# Shaping a nanobody against a carboxymuconolactone decarboxylase family protein

A single phenylalanine is the only aromatic residue in this mostly helical site, which it shares with leucines, alanines and several arginines. The target is a carboxymuconolactone decarboxylase family protein from Actinomycetota, and the binder is a nanobody. Every structure and outcome here is a computer prediction, and none is a laboratory measurement.

Target sequence: MGAAMAENGEKVMGRFLGAENVERGQAFLEALDPELHRYVIEFVYGQVYSGDVLDPKTRALCTVAMLACLDQQLQLAVYARSARRLGASEDEIREVLRQVAVYGGFPCAWNALATMKRALANAPDISA

Starting nanobody: EVQLVESGGGLVQAGGSLRLSCVASGIINLLEYAAWYRQPPGNERDWVATIRDDVKAYADSVKGRFTVSRDNAKNTLYLQMNSLEPEDTATYYCWDQFTDIWGQGTLVTVSS

Predicted complex (target, then binder):
Amino acid sequence: MGAAMAENGEKVMGRFLGAENVERGQAFLEALDPELHRYVIEFVYGQVYSGDVLDPKTRALCTVAMLACLDQQLQLAVYARSARRLGASEDEIREVLRQVAVYGGFPCAWNALATMKRALANAPDISA
Amino acid sequence: EVQLVESGGGLVQAGGSLRLSCVASGIINLLEYAAWYRQPPGNERDWVATIRDDVKAYADSVKGRFTVSRDNAKNTLYLQMNSLEPEDTATYYCWDQFTDIWGQGTLVTVSS
């Protein structure tokens, strides 16, 4: 039962972050606290992010908005790239970040726009 | 354009020391969330050490022998490697988590 949830969580994490990128941030977090890291795999990705009412692109854009409002710069960089991987254009991400100004305030919106530009500096253009 | 360049690798005898550097160019404040990885010949890339702000973490195999540090003024990440063993032979890569960019790598060879 726990093994099945862990396998699902890793699969879902790979969907959002890319299979090659799943391990890049995990070693530090696992070393810092193995139990909290297990919750990320099993609960965040194995349960919450496994829902299918929202398609993955929509879920990633919601995540971008929430992290921007919380001023969480590293996780925002991760999820800006996730949104791009899942098909969001840079313009769509920018529009989400403008909405952040309404409830997160203009400083959070400006920080988030700067973070997006920095996180996507070497990303290939995937426009049609 | 953002680039990471590792240097400081080379041939060293067991018990010796090396200091690796990773210089970031392009954008100020690169390497605030950064790590060292290594790829032994014919093997997968393994985590070595991470620095995130002031918090440092190390793989068990290098704990006590390796130290990661950062010089913000120089936008440079360091790995001080002491008491080197032949098992430390690998290509060492720096990685910036914020941009998800890797350097080209620097080879470390530790001989008996």

Numbering runs sequentially along each chain, without an antibody scheme. Each round mutates the running best and is compared with it.

## Round 1: T50F

Is the nanobody predicted to bind worse after T50F in CDR2?

Result: No, it is predicted to bind better. Thr50 touches target Phe28, while Phe50 reaches both Phe28 and Arg24. An aromatic face probably suits the neighbouring ring and the arginine's long side chain. The backbone of binder Thr99 also gains a hydrogen bond to target Asn122. T50F is kept.

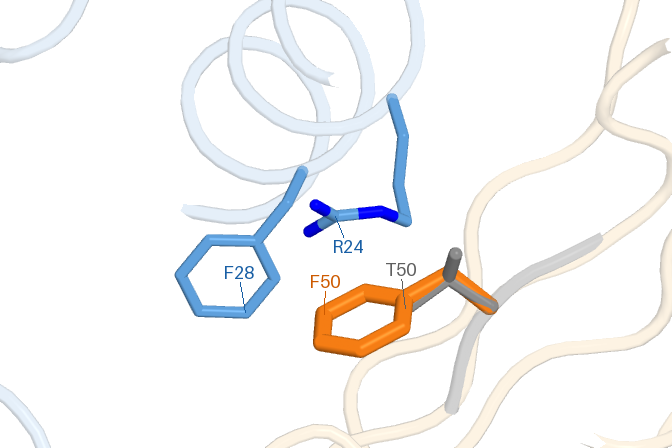
T50F beside target Arg24 and Phe28, with the old side chain gray, the new one orange and target residues blue. Throughout, dashed lines are the polar contacts of just the one model drawn; only those that persist from model to model count as bonds in the text.

## Round 2: L30M, V55L, Q97N and F98V

What is the predicted outcome of L30M, V55L, Q97N and F98V, spread across all three CDRs?

Result: A large reduction. The shorter Asn97 loses target Leu74, and Val98 gives up the phenylalanine's contacts with Gln73, Leu74, Thr115 and Arg118. Leu55 keeps the same partners, and Met30 has no stable one. Lost CDR3 packing is a plausible cause, though no mutation is isolated. The set is dropped.

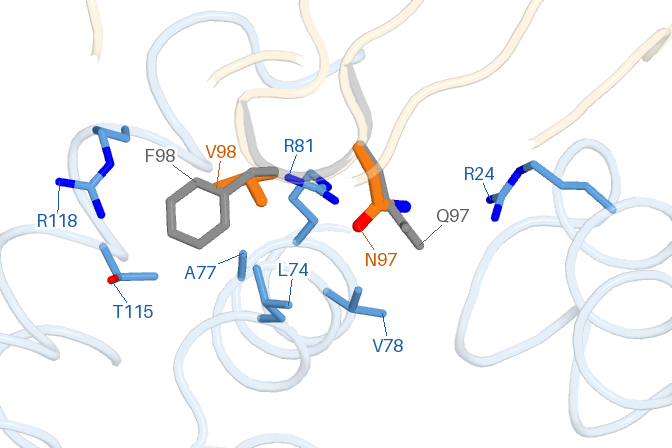
F98V and Q97N near target Leu74, Arg81 and Arg118.

## Round 3: A57V

Is the CDR2 variant A57V likely to gain or lose affinity?

Result: Likely to lose it. Ala57 rests against target Ala27, whereas Val57 meets Phe28 and Ala31, and the pose shifts. Polar contacts appear elsewhere, but framework Tyr37 loses its hydrogen bond to target Arg24, and Trp47 leaves Glu23 and Arg24. The branched side chain may be too bulky here. Ala57 stays.

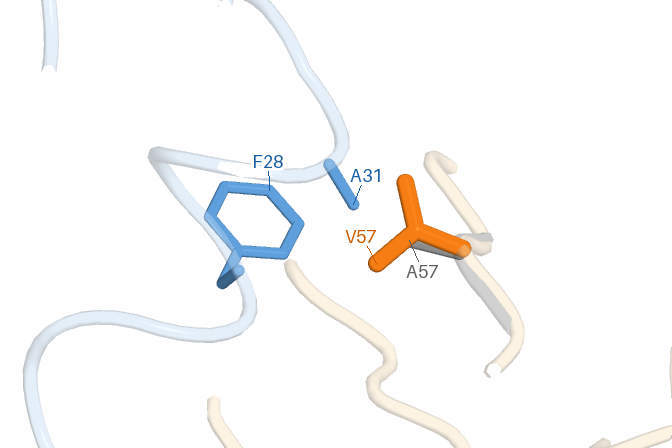
A57V beside target Phe28 and Ala31.

## Round 4: R52Y

Which way is R52Y, in CDR2, expected to move affinity?

Result: Upward. Arg52 contacts target Phe28 alone, while Tyr52 spans Phe28 and Leu74. A neutral ring likely suits these hydrophobic partners better than a charged group does. R52Y is kept, although the bond from binder Thr99 to target Asn122 disappears.

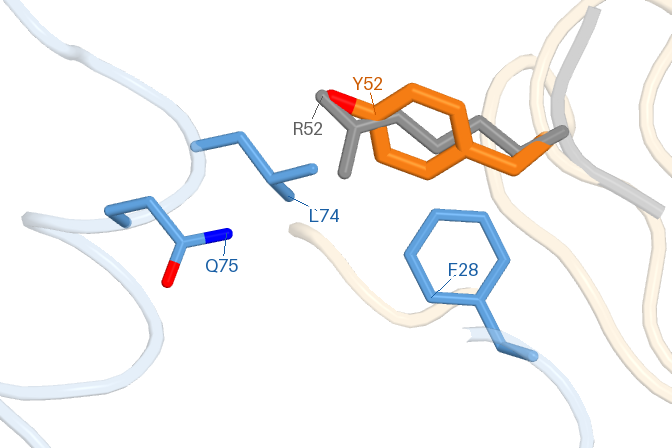
R52Y among target Phe28, Leu74 and Gln75.

## Round 5: Y33A

Does Y33A in CDR1 weaken predicted binding?

Result: No, it strengthens it. Tyrosine and alanine both touch target Leu74, so the contacts do not explain the gain. Perhaps the large ring crowds a spot where a methyl group is enough. Y33A is kept.

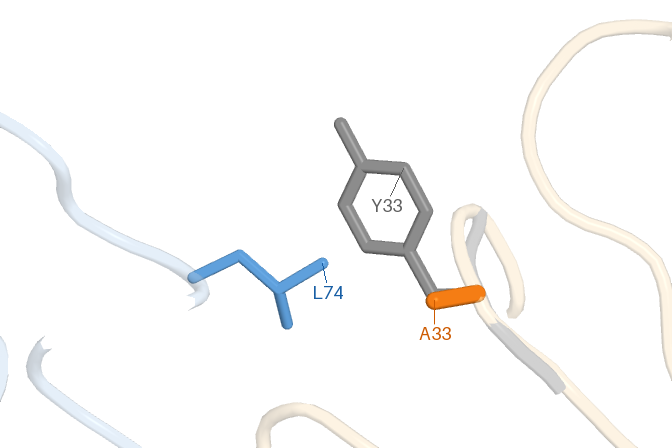
Y33A beside target Leu74.

## Round 6: F50T

What happens to modelled binding when F50T restores the original threonine?

Result: A large reduction. Thr50 still reaches target Arg24 and Phe28, so the partners are unchanged. It presumably covers much less of them than the ring does. Phe50 stays.

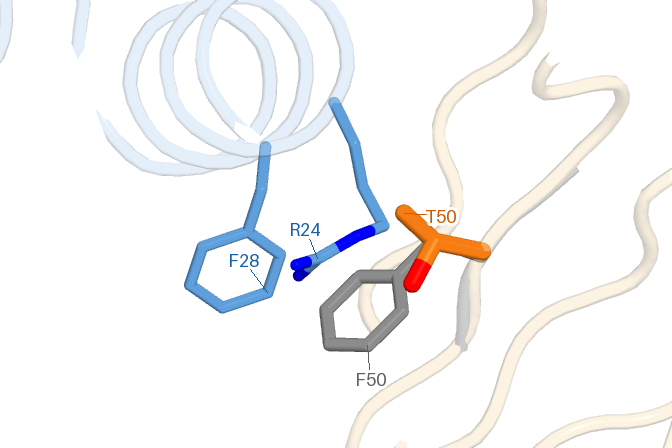
F50T beside target Arg24 and Phe28.

## Round 7: N29D

Is the CDR1 variant N29D likely to gain or lose affinity?

Result: Likely neither. Asn29 has no lasting contact, and Asp29 only grazes target Arg118. The opposite charges form no salt bridge in this model, and Asn29 stays.

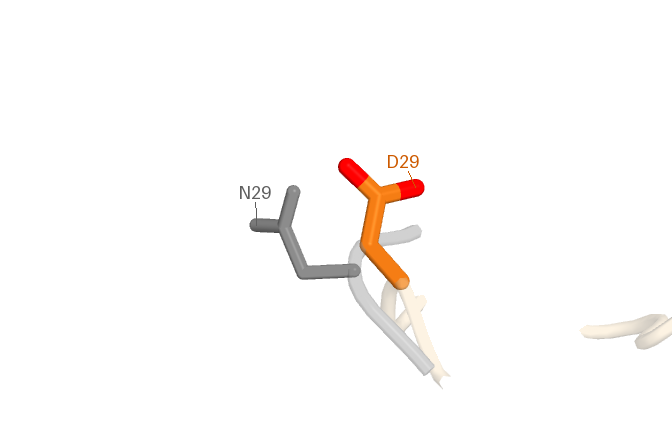
N29D, with no target residue near enough to draw.

## Round 8: Y52D, F98I, D100E and I101P

In which direction should Y52D, with F98I, D100E and I101P in CDR3, shift predicted affinity?

Result: Sharply downward. Asp52 loses target Leu74 and puts a charge beside Phe28. Ile98 loses Gln73, Ala77 and Thr115, and binder Gln97 also leaves Leu74. Glu100 gains a salt bridge to target Arg81, while Pro101 stays peripheral. Lost hydrophobic contact may outweigh the new charge pair, but the effects cannot be separated. The set is dropped.

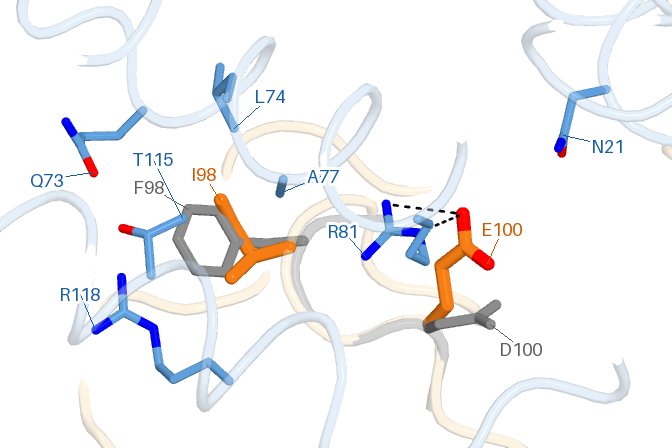
F98I and D100E near target Leu74, Arg81 and Arg118.

## Round 9: F98L

Is predicted binding worse after F98L in CDR3?

Result: No, it is about the same. Leu98 gives up target Gln73, Thr115 and Arg118, but retains Leu74, Ala77 and the hydrogen bond from its backbone to Arg81. The ring's extra reach seems dispensable. The running best is unchanged.

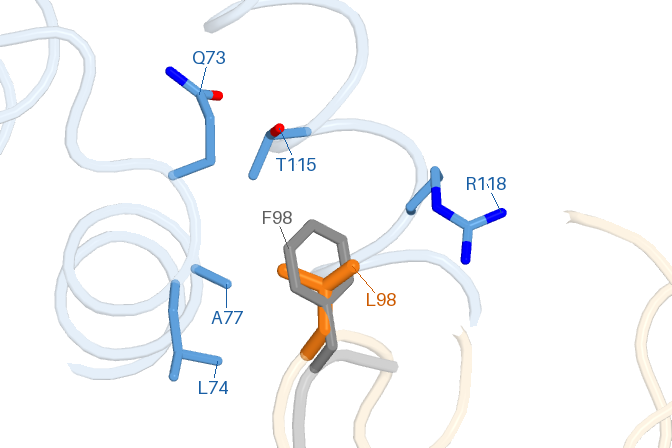
F98L among target Gln73, Leu74, Ala77, Thr115 and Arg118.

## Round 10: I101V

What is the computed outcome of I101V, at the end of CDR3?

Result: No meaningful shift. Both side chains merely brush target Asn122, so removing one carbon probably costs little. Ile101 stays.

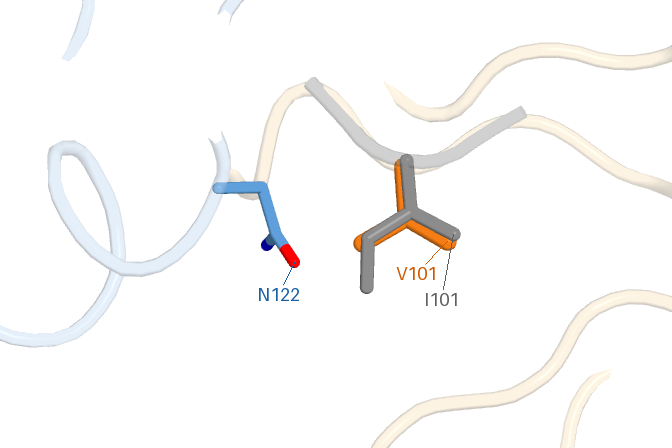
I101V beside target Asn122.

## Round 11: V55I

Is the CDR2 variant V55I expected to gain or lose affinity?

Result: Its affinity probably holds. Valine and isoleucine both lie against target Phe28, Ala31 and Leu32, a hydrophobic patch that appears to accept either. Val55 stays.

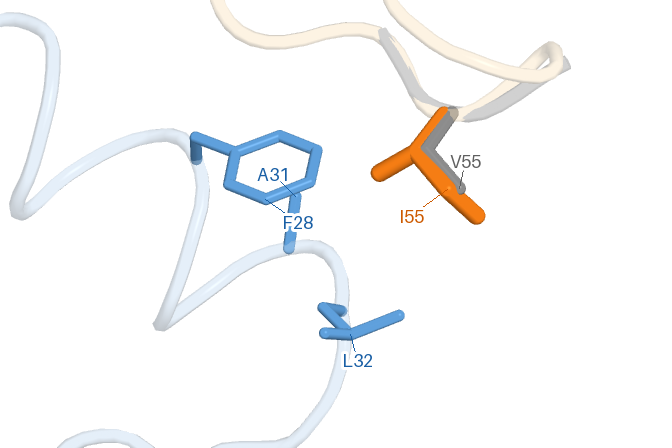
V55I against target Phe28, Ala31 and Leu32.

## Round 12: Q97W

Which way does Q97W, in CDR3, move predicted affinity?

Result: Sharply downward. Trp97 keeps the glutamine's contacts with target Leu74, Val78 and Arg81, and adds a hydrogen bond to the Leu74 backbone. However, binder Ala33 loses Leu74, Tyr37 loses its hydrogen bond to Arg24, and Trp47 leaves Glu23. The bulky indole seems to unsettle the surrounding interface, despite new CDR1 bonds to target Arg118. Q97W is dropped.

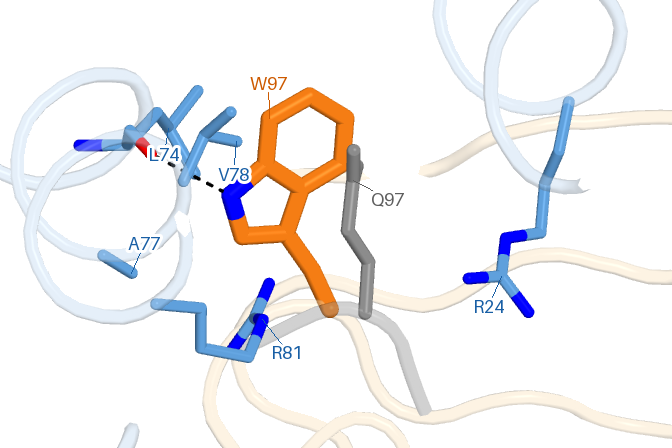
Q97W among target Arg24, Leu74, Val78 and Arg81.

## Round 13: N29D, L30S, Q97E and F98L

Is the nanobody predicted to bind worse with N29D and L30S in CDR1, plus Q97E and F98L in CDR3?

Result: No, it is predicted to bind better. Glu97 preserves the glutamine's contacts and adds a salt bridge to target Arg24, while Asp29 forms one with Arg118. Leu98 keeps only Arg118 and its backbone bond to Arg81, and position 30 still has no stable partner.

N29D and F98L each make little difference alone, which hints at Glu97 or a joint effect, though neither Q97E nor L30S is isolated. All four are kept.

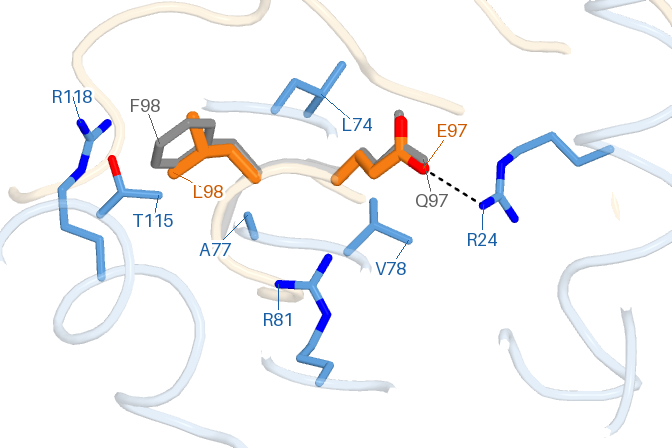
F98L and Q97E near target Arg24, Leu74, Arg81 and Arg118.

## Round 14: A33Y

What is the predicted outcome of A33Y, which returns tyrosine to CDR1?

Result: A reduction. Both residues touch target Leu74, and binder Leu98 even regains that contact, so the partners offer no explanation. Together with round 5, this suggests that alanine fits better than a large ring. Ala33 stays.

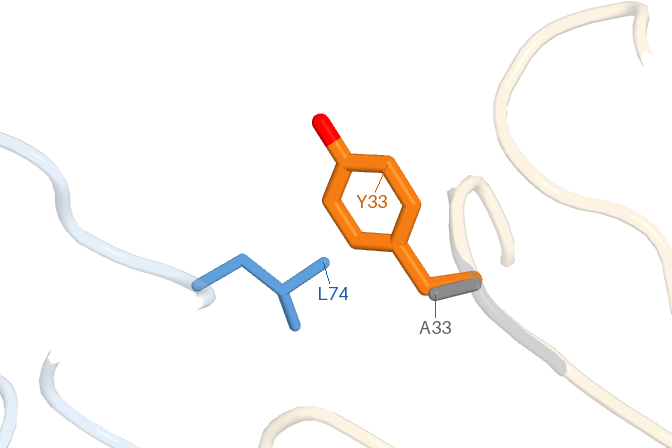
A33Y beside target Leu74.

## Round 15: F50I

Is the CDR2 variant F50I likely to gain or lose affinity?

Result: Likely to lose it. Ile50 keeps target Arg24 but loses Phe28. Since threonine also fares worse than phenylalanine, the ring's size and flat shape probably matter beyond hydrophobicity alone. Phe50 stays.

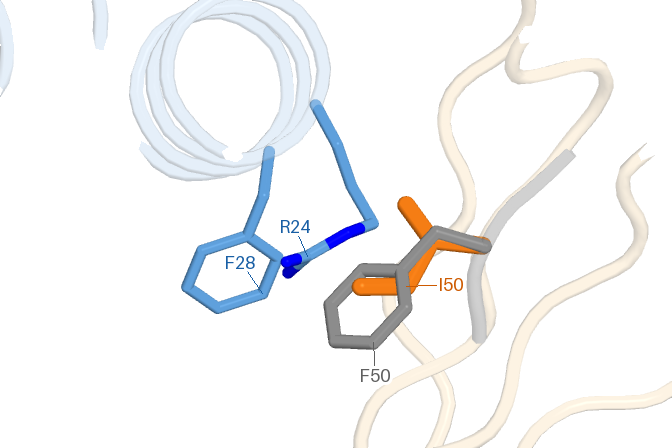
F50I beside target Arg24 and Phe28.

## Round 16: A33I, A35S, Y52E and D100N

Where is affinity expected to go with A33I, A35S, Y52E and D100N, spanning all three CDRs?

Result: Sharply downward. Glu52 only skims target Phe28 and Leu74, which the tyrosine holds closely. Ile33 still meets Leu74, Ser35 still grazes Arg24, and Asn100 still lies against Arg81. Elsewhere, binder Asp29 and Leu98 lose Arg118, and Glu97 loses Val78. An acid at position 52 is again a suspect, but never appears alone. The set is dropped.

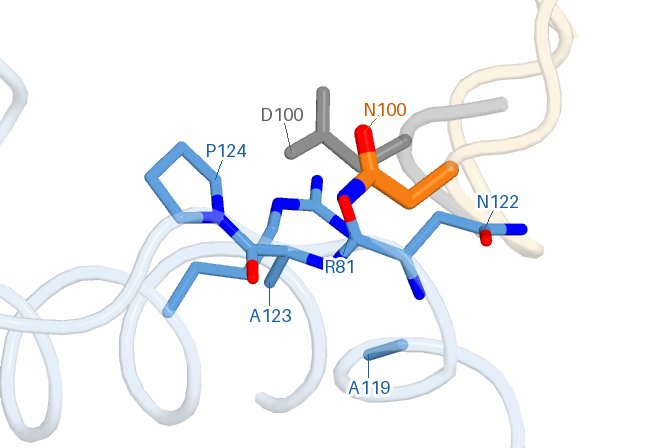
D100N near target Arg81, Ala119 and Asn122.

## Round 17: T99P

Does T99P in CDR3 make predicted binding worse?

Result: Yes, it does. Thr99 touches the target only lightly, whereas Pro99 presses against Arg118 and bonds through its backbone to Asn122. However, binder Glu97 switches its salt bridge from target Arg24 to Arg81 and loses Val78, while Asp29 loses its bridge to Arg118. The rigid proline probably reshapes the loop. Thr99 stays.

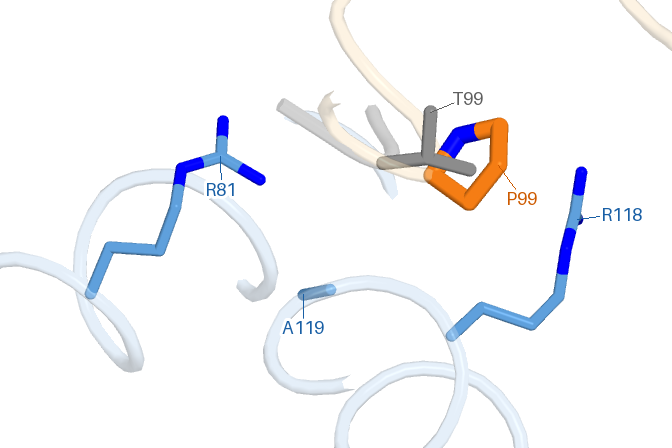
T99P near target Arg81, Arg118 and Ala119.

## Round 18: A57Y

What is the modelled outcome of A57Y in CDR2?

Result: A large reduction. Like valine, Tyr57 trades target Ala27 for Phe28 and Ala31. Binder Val55 loses Phe28, Ala31 and Leu32, apparently displaced by the ring, and new hydrogen bonds from Tyr37 to target Glu20 and Asn21 do not compensate. Ala57 stays.

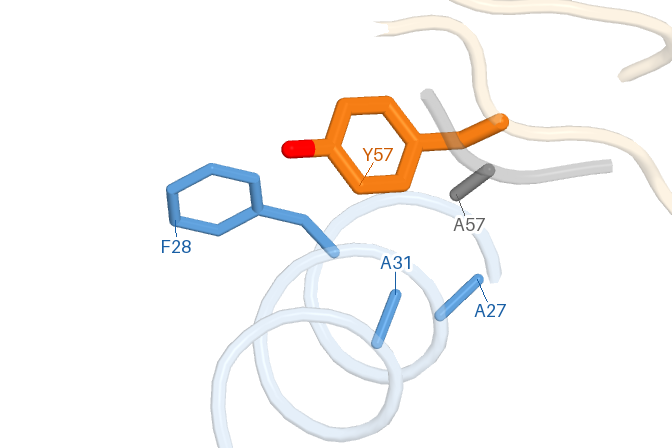
A57Y near target Ala27, Phe28 and Ala31.

## The overall best

The round 13 design is the best, carrying N29D, L30S, Y33A, T50F, R52Y, Q97E and F98L. It is predicted to bind far better than the starting nanobody, and its interface is modelled with confidence.

Final nanobody: EVQLVESGGGLVQAGGSLRLSCVASGIIDSLEAAAWYRQPPGNERDWVAFIYDDVKAYADSVKGRFTVSRDNAKNTLYLQMNSLEPEDTATYYCWDELTDIWGQGTLVTVSS

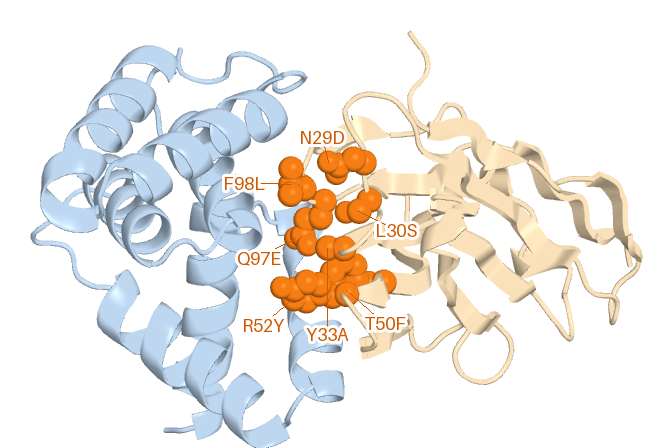
The final complex, with the target pale blue, the binder pale orange and the mutated side chains as orange spheres.

## What does this target want from a binder?

The predictions favor aromatic rings around target Phe28: binder Phe50 links it to Arg24, and Tyr52 links it to Leu74. Valine or isoleucine at binder position 55 covers target Phe28, Ala31 and Leu32. Alanine is preferred at position 33, against target Leu74, and at position 57, against target Ala27.

The best model also pairs acids with arginines, binder Glu97 with target Arg24 and Asp29 with Arg118, though their individual benefit is unproven. Binder Tyr37, Trp47 and Trp95 surround Arg24, and the backbone at positions 97 and 98 bonds to target Arg81. Position 98 accepts phenylalanine or leucine.

The predictions disfavor larger side chains at binder position 57, tyrosine at 33, threonine or isoleucine at 50, tryptophan at 97 and proline at 99. Acids at 52 are doubtful, though seen only in combinations. A new contact tends to be a poor trade when it dislodges the established ones around target Arg24 and Phe28.